Biochemist: A tryptophan sits in a loop of our target, a KTSC domain-containing protein from Gammaproteobacteria, beside a largely helical surface. The binder is an antibody Fv.

Target: MTKYRNLNGNSSVAGYEITPYHIDIVFNDNSLYRYDYGVTGQSHVETMKSLALRGWGLCSYIQRFVKKKYAAKSKYLSI

Starting design: VH: EVQLVESGGGLVQPGGSLRLSCAASGFTLDDYFMHWVRQAPGKGLEWVAEFLLLVEHAYYADSVKGRFTISADTSKNTAYLQMNSLRAEDTAVYYCAREHHDPGTGQLHYSVDYWGQGTLVTVSS VL: DIQMTQSPSSLSASVGDRVTITCRASQSILHYLAWYQQKPGKAPKLLIYSTSILYSGVPSRFSGSRSGTDFTLTISSLQPEDFATYYCQQLLGSPFTFGQGTKVEIK

Structural biologist: That is Trp56. Numbering is sequential along each chain; H: and L: mark the heavy and light chains, and unprefixed residues are the target's. All structures and binding changes here are computed, with no measurement to confirm them.

Biochemist: H:Gly106, in CDR-H3, grazes Ser43. Does H:G106H reduce affinity?

Structural biologist: No, predicted affinity seems steady. The histidine rests against Ser43 and H:Leu108 replaces H:Tyr110 against Ser50, with no evident benefit. The starting design remains the current lead.

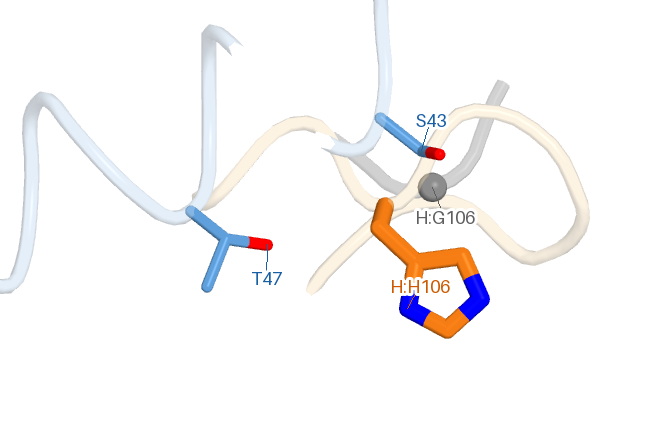
H:G106H near Ser43 and Thr47, with the old residue gray, the new one orange and the target's residues blue. Here and below, any dashes link polar atoms that lie close in one sampled model; the discussion ignores those that don't recur across predictions.

Biochemist: H:Phe33, in CDR-H1, lies against Ser50, Leu51, Arg54 and Trp56. What happens to binding with H:F33L?

Structural biologist: Predicted binding deteriorates sharply, and the complex cannot be modelled reliably. Leucine probably cannot replace the ring's broad, flat surface.

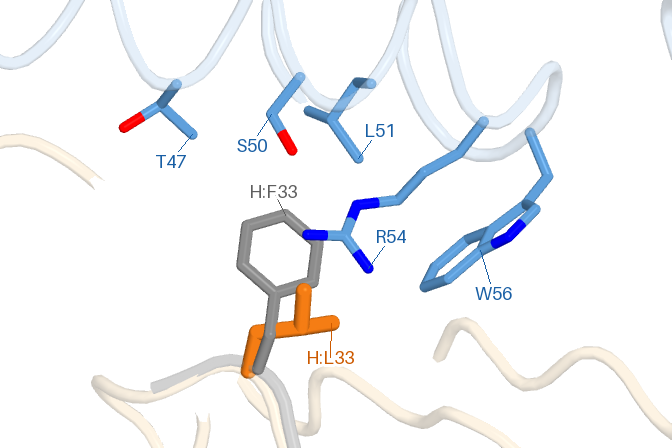
H:F33L laid onto the earlier pose, with Ser50, Leu51, Arg54 and Trp56.

Biochemist: H:Leu54, in CDR-H2, touches Phe65, and its backbone hydrogen-bonds to Arg64. Is H:L54E a gain-of-affinity replacement?

Structural biologist: No, it greatly reduces predicted affinity, leaving no trustworthy pose. A carboxylate may be unwelcome against the face of Phe65.

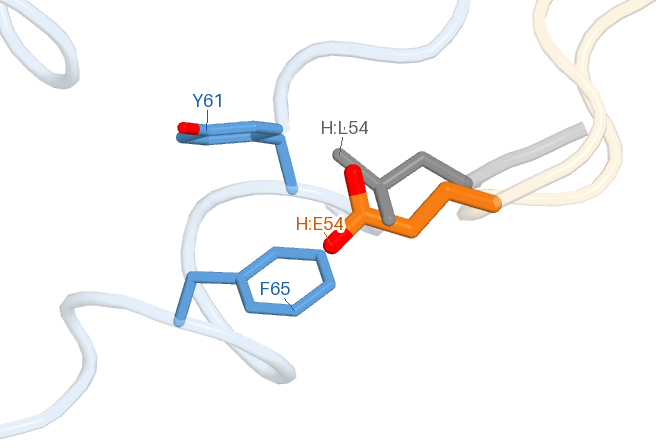
H:L54E laid onto the earlier pose, with Tyr61 and Phe65.

Biochemist: H:His101, in CDR-H3, makes no persistent target contact. Does H:H101K reduce affinity?

Structural biologist: No, predicted affinity rises greatly, and this becomes the current lead. The lysine has no lasting partner on the target either, so contacts do not explain the gain.

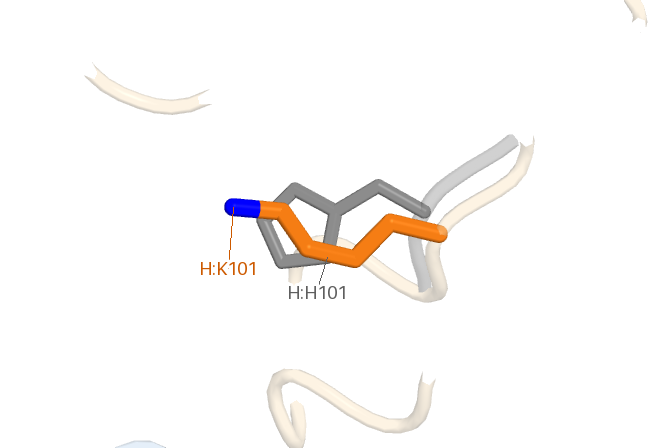
H:H101K, with no target residue close enough to draw.

Biochemist: Back at H:Leu54, against Phe65 and Arg64, what happens with H:L54K?

Structural biologist: Predicted binding stays about level, so leucine remains. Both contacts survive. Lysine's hydrocarbon stem probably substitutes for leucine, suggesting that glutamate's problem is specifically its negative charge.

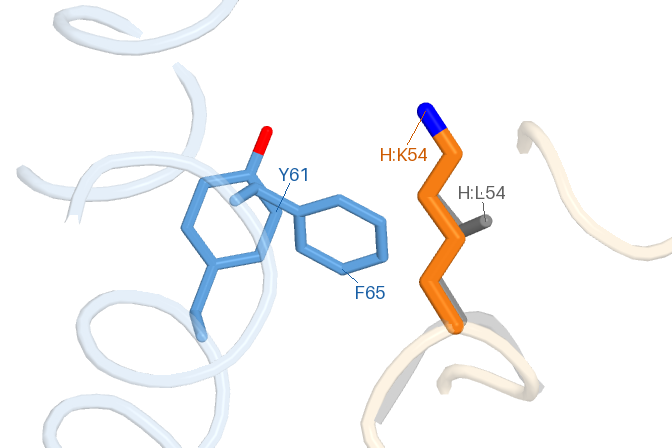
H:L54K beside Tyr61 and Phe65.

Biochemist: H:Tyr110, in CDR-H3, covers Ser50 and Leu53 in the current lead. Is H:Y110L a gain?

Structural biologist: No, predicted affinity falls steeply. Leucine only skims Ser50 and Arg54, and H:Gln107 loses its hydrogen bond to Glu46. The longer aromatic side chain seems necessary to reach this helix.

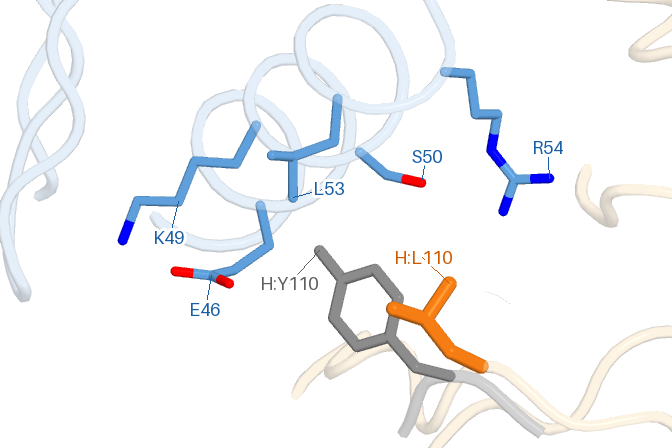
H:Y110L with Ser50, Leu53 and Arg54.

Biochemist: H:Leu52, in CDR-H2, leans on Trp56. Does H:L52I reduce affinity?

Structural biologist: Yes, predicted affinity decreases. Isoleucine still meets Trp56, so the contacts give no clear reason; branching nearer the backbone may fit less well.

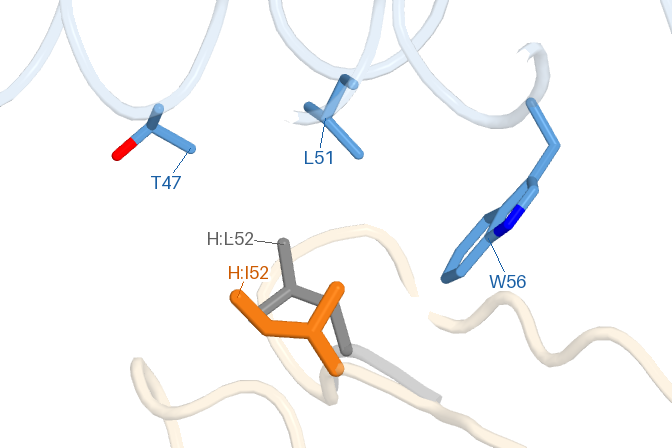
H:L52I with Leu51 and Trp56.

Biochemist: H:Phe33 now touches Thr47 as well as Ser50, Leu51, Arg54 and Trp56. What happens with H:F33Y?

Structural biologist: Predicted binding deteriorates badly. Tyrosine hydrogen-bonds to Ser50 and the Leu51 backbone, but loses Thr47, while H:Gln107 lets go of Glu46. The site probably has little room for a hydroxyl, and new hydrogen bonds need not repay the cost of burying one.

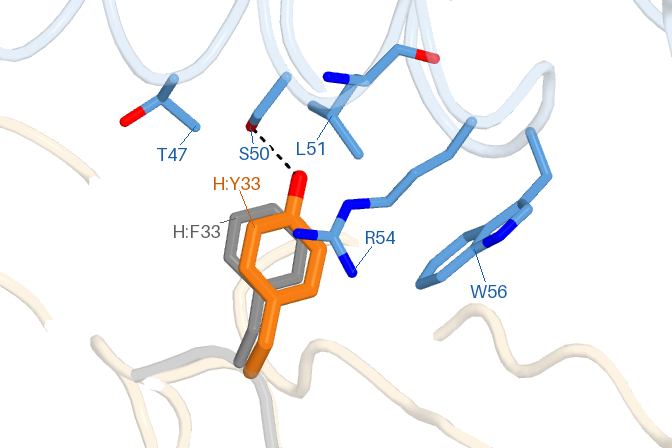
H:F33Y among Thr47, Ser50, Leu51, Arg54 and Trp56.

Biochemist: H:Gln107, in CDR-H3, lies against Glu46 and hydrogen-bonds to it. Is H:Q107R a gain?

Structural biologist: No, it lowers predicted affinity. Arginine merely brushes Gln42 and Glu46, forming no salt bridge, although H:Thr105 picks up Gln42. Glutamine's length probably suits the spacing better.

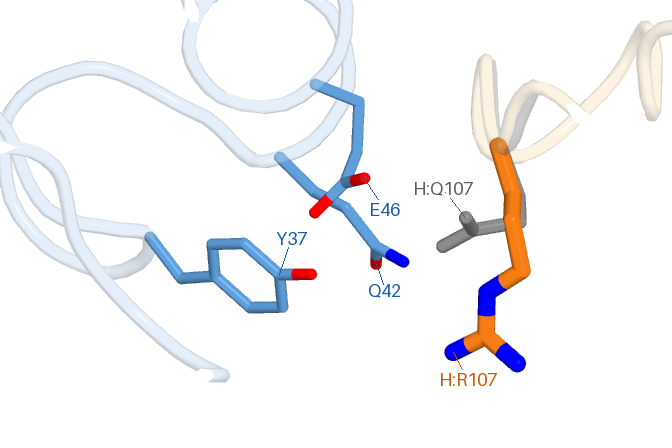
H:Q107R near Gln42 and Glu46.

Biochemist: H:Ala58, in CDR-H2, makes glancing contact with Asn8 and Trp56. Does H:A58G reduce affinity?

Structural biologist: No, predicted affinity increases, and glycine joins Lys101 in the current lead's heavy chain. Its backbone hydrogen-bonds to Asn8. Removing the methyl may let the antibody backbone settle more comfortably there.

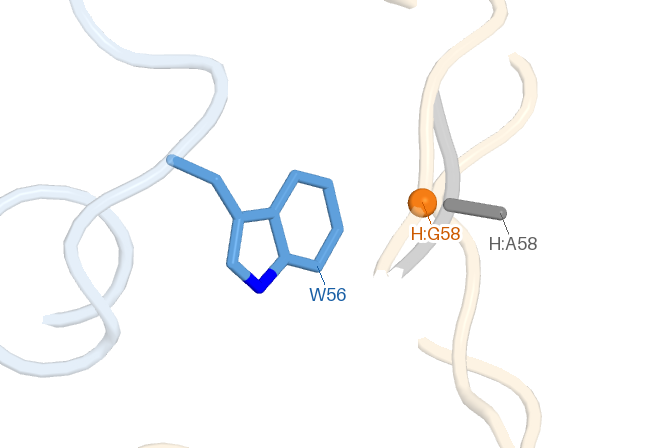
H:A58G near Trp56.

Biochemist: Next door, H:His57 hydrogen-bonds to Asn8 and touches both it and Trp56. What happens with H:H57E?

Structural biologist: Predicted binding improves, so this replacement is kept too. Glutamate stays against Trp56 and hydrogen-bonds to Asn8, Ser60 and the Gly57 backbone. A carboxylate likely suits this cluster of hydrogen-bond donors.

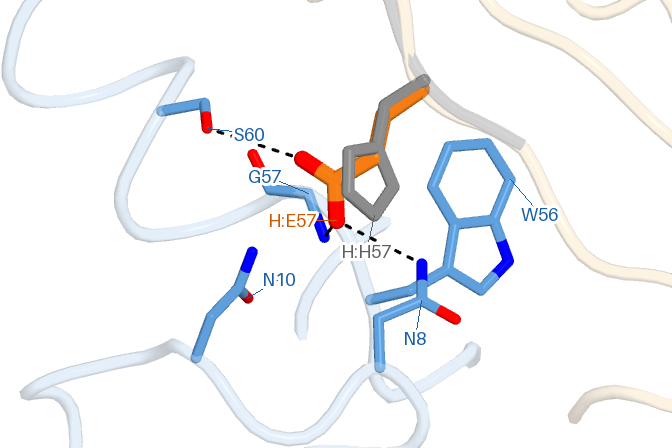
H:H57E with Asn8, Trp56, Gly57 and Ser60.

Biochemist: H:Leu54 still meets Phe65 and Arg64. Is H:L54V a gain?

Structural biologist: No, predicted affinity is essentially unchanged, and leucine stays. Valine preserves the Phe65 contact and the backbone bond to Arg64, so exact size appears unimportant here.

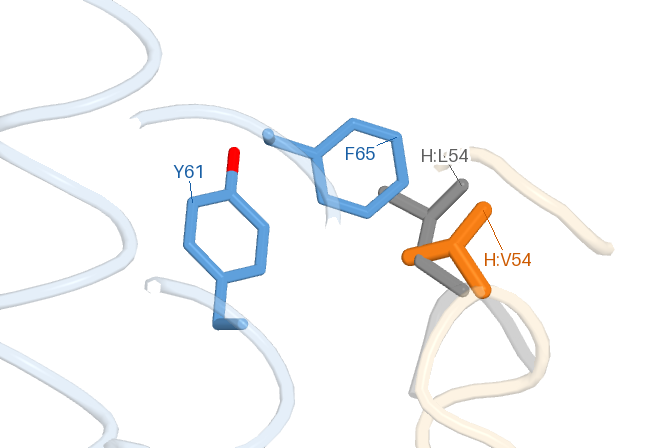
H:L54V beside Tyr61 and Phe65.

Biochemist: H:Leu108, in CDR-H3, hardly reaches Glu46, Thr47 and Ser50. Does H:L108Y reduce affinity?

Structural biologist: No, predicted affinity seems steady, and the current lead stands. Tyrosine presses against all three and hydrogen-bonds to Thr47, but H:Phe33 loses Ser50 and H:Leu52 loses Leu51. The changes may cancel.

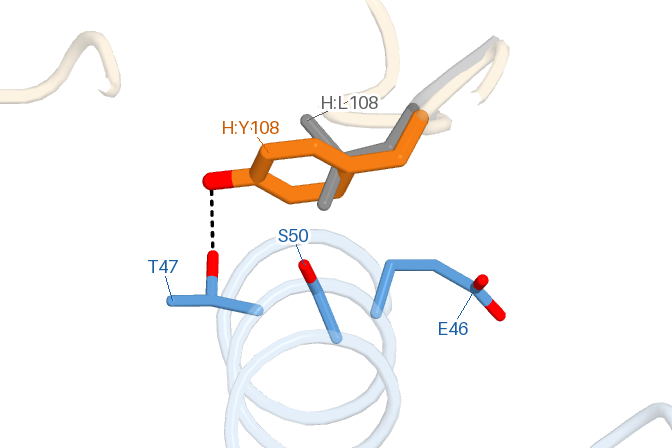
H:L108Y with Glu46, Thr47 and Ser50.

Biochemist: L:Tyr32, in CDR-L1, rests on Leu53. What happens with L:Y32M?

Structural biologist: Predicted binding deteriorates. Methionine scarcely meets Leu53, and CDR-H3 trades contacts: H:Gln107 loses Glu46 and H:Tyr110 loses Ser50, while H:Thr105 gains Gln42 and H:Leu108 gains Ser50. The rigid ring may both cover Leu53 and brace that loop.

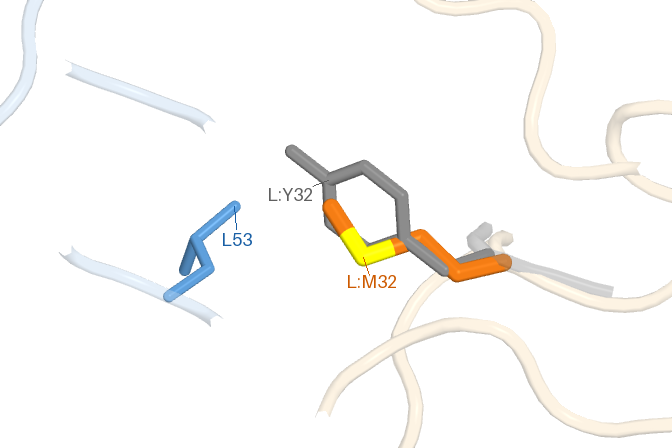
L:Y32M beside Leu53.

Biochemist: H:Glu99, in CDR-H3, forms a salt bridge with Arg54. Is H:E99V a gain?

Structural biologist: No, it cuts predicted affinity severely. Valine has no stable target contact, and H:Gln107 and H:Tyr110 slip off Glu46 and Ser50. New contacts elsewhere do not compensate, probably because Arg54 needs this countercharge alongside the one from H:Glu50.

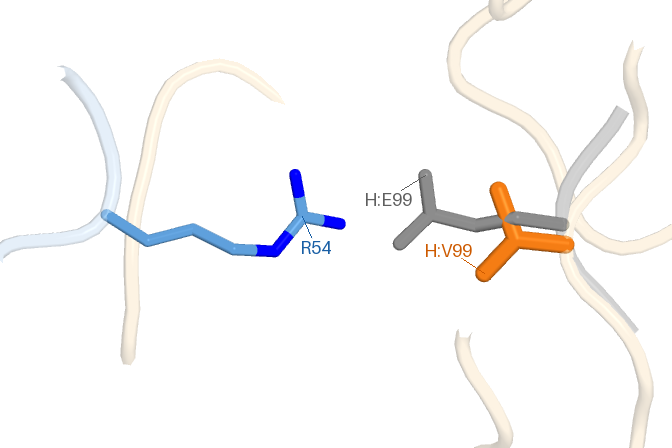
H:E99V near Arg54.

Biochemist: H:Leu52 now touches both Leu51 and Trp56. Does H:L52V reduce affinity?

Structural biologist: Yes, predicted affinity decreases. Valine keeps only Trp56; H:Phe33 loses Ser50 and H:Glu57 its bond to Gly57, despite added packing on Tyr61 and Arg64. Like isoleucine, valine branches at the beta carbon, a shape this spot seems to disfavor.

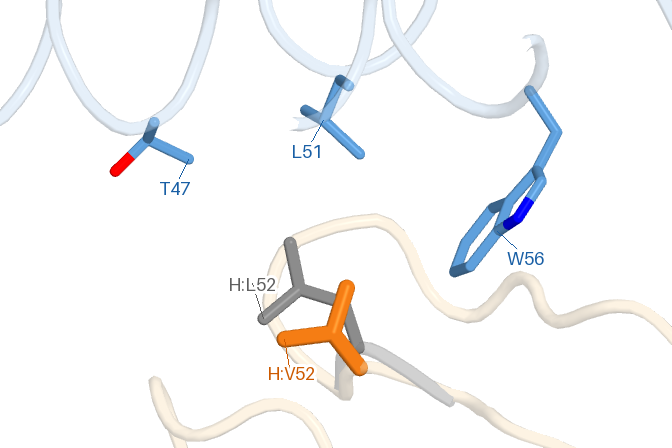
H:L52V with Leu51 and Trp56.

Biochemist: H:Tyr59, in CDR-H2, spans Leu7 and Trp56. What happens with H:Y59D?

Structural biologist: Predicted binding weakens. Aspartate retains Trp56 but not Leu7, and the hydrogen bonds from H:Gly58 to Asn8 and L:Ser94 to Trp56 disappear. A short, charged group is probably poor cover for this hydrophobic patch.

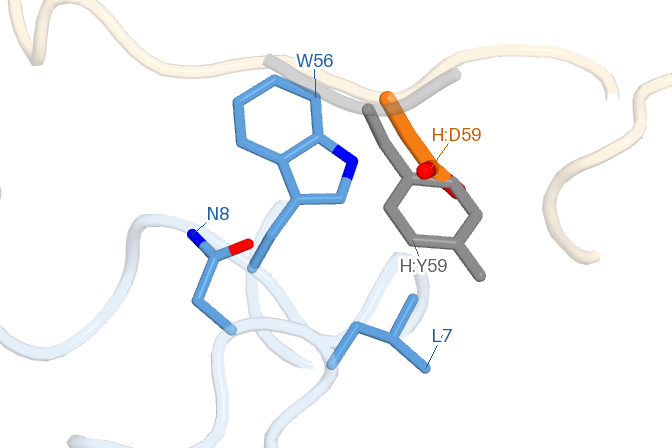
H:Y59D with Leu7, Asn8 and Trp56.

Biochemist: H:Gly58 hydrogen-bonds to Asn8 through its backbone. Is H:G58L a gain?

Structural biologist: No, predicted affinity drops sharply. That bond survives, but H:Glu50 loses its hydrogen bond to Trp56 and H:Glu57 its bond to Gly57, even as packing increases nearby. Glycine, alanine and leucine fare progressively worse, suggesting that bulk here displaces the neighbors.

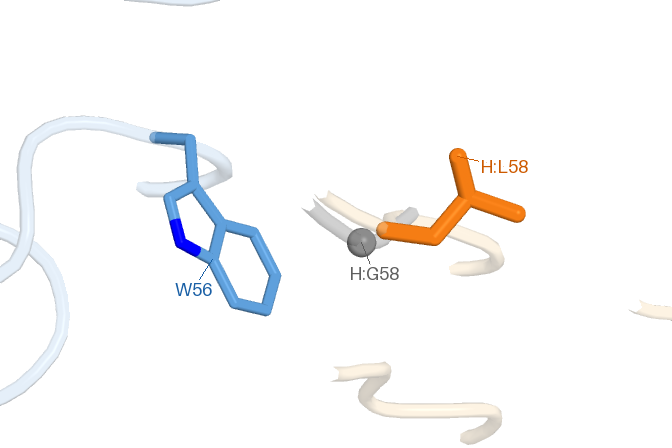
H:G58L near Trp56.

Biochemist: Which design comes out best overall?

Structural biologist: The one carrying H:H57E/H:A58G/H:H101K, predicted to bind far better than the start, with a confidently modelled interface.

Final design: VH: EVQLVESGGGLVQPGGSLRLSCAASGFTLDDYFMHWVRQAPGKGLEWVAEFLLLVEEGYYADSVKGRFTISADTSKNTAYLQMNSLRAEDTAVYYCAREHKDPGTGQLHYSVDYWGQGTLVTVSS VL: DIQMTQSPSSLSASVGDRVTITCRASQSILHYLAWYQQKPGKAPKLLIYSTSILYSGVPSRFSGSRSGTDFTLTISSLQPEDFATYYCQQLLGSPFTFGQGTKVEIK

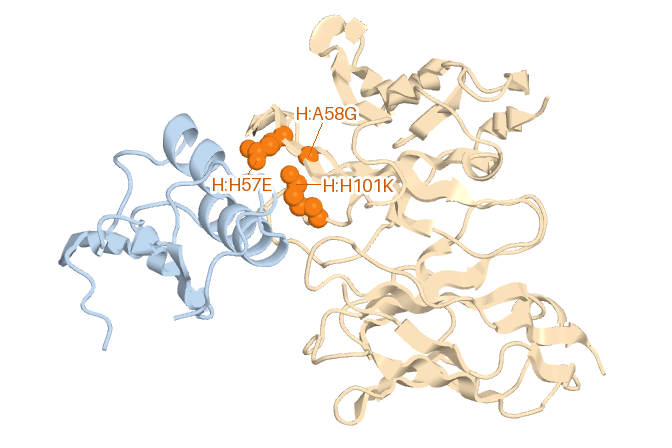
The final complex, with the target pale blue, the binder pale orange and the side chains that differ from the start as orange spheres.

Biochemist: So what does this target want from a binder?

Structural biologist: The predictions favor a close fit around Arg54 and Trp56. Arg54 pairs with the carboxylates of H:Glu99 and the untested H:Glu50. Trp56 is best surrounded by phenylalanine at H:33, leucine at H:52 and tyrosine at H:59. The polar patch of Asn8, Gly57 and Ser60 suits glutamate at H:57, with glycine beside it at H:58. Along the helix, H:Tyr110 and L:Tyr32 cover Leu53, and H:Gln107 reaches Glu46. Lysine is favored at H:101, for reasons the contacts do not reveal.

There is latitude at H:54, where leucine, valine and lysine fare alike, while extra contact from H:106 or H:108 brings no predicted gain. The models argue against glutamate at H:54, a hydroxyl on the H:33 ring, beta branching at H:52, bulk at H:58 and arginine at H:107, and against giving up the H:Glu99 salt bridge or any of those aromatic rings.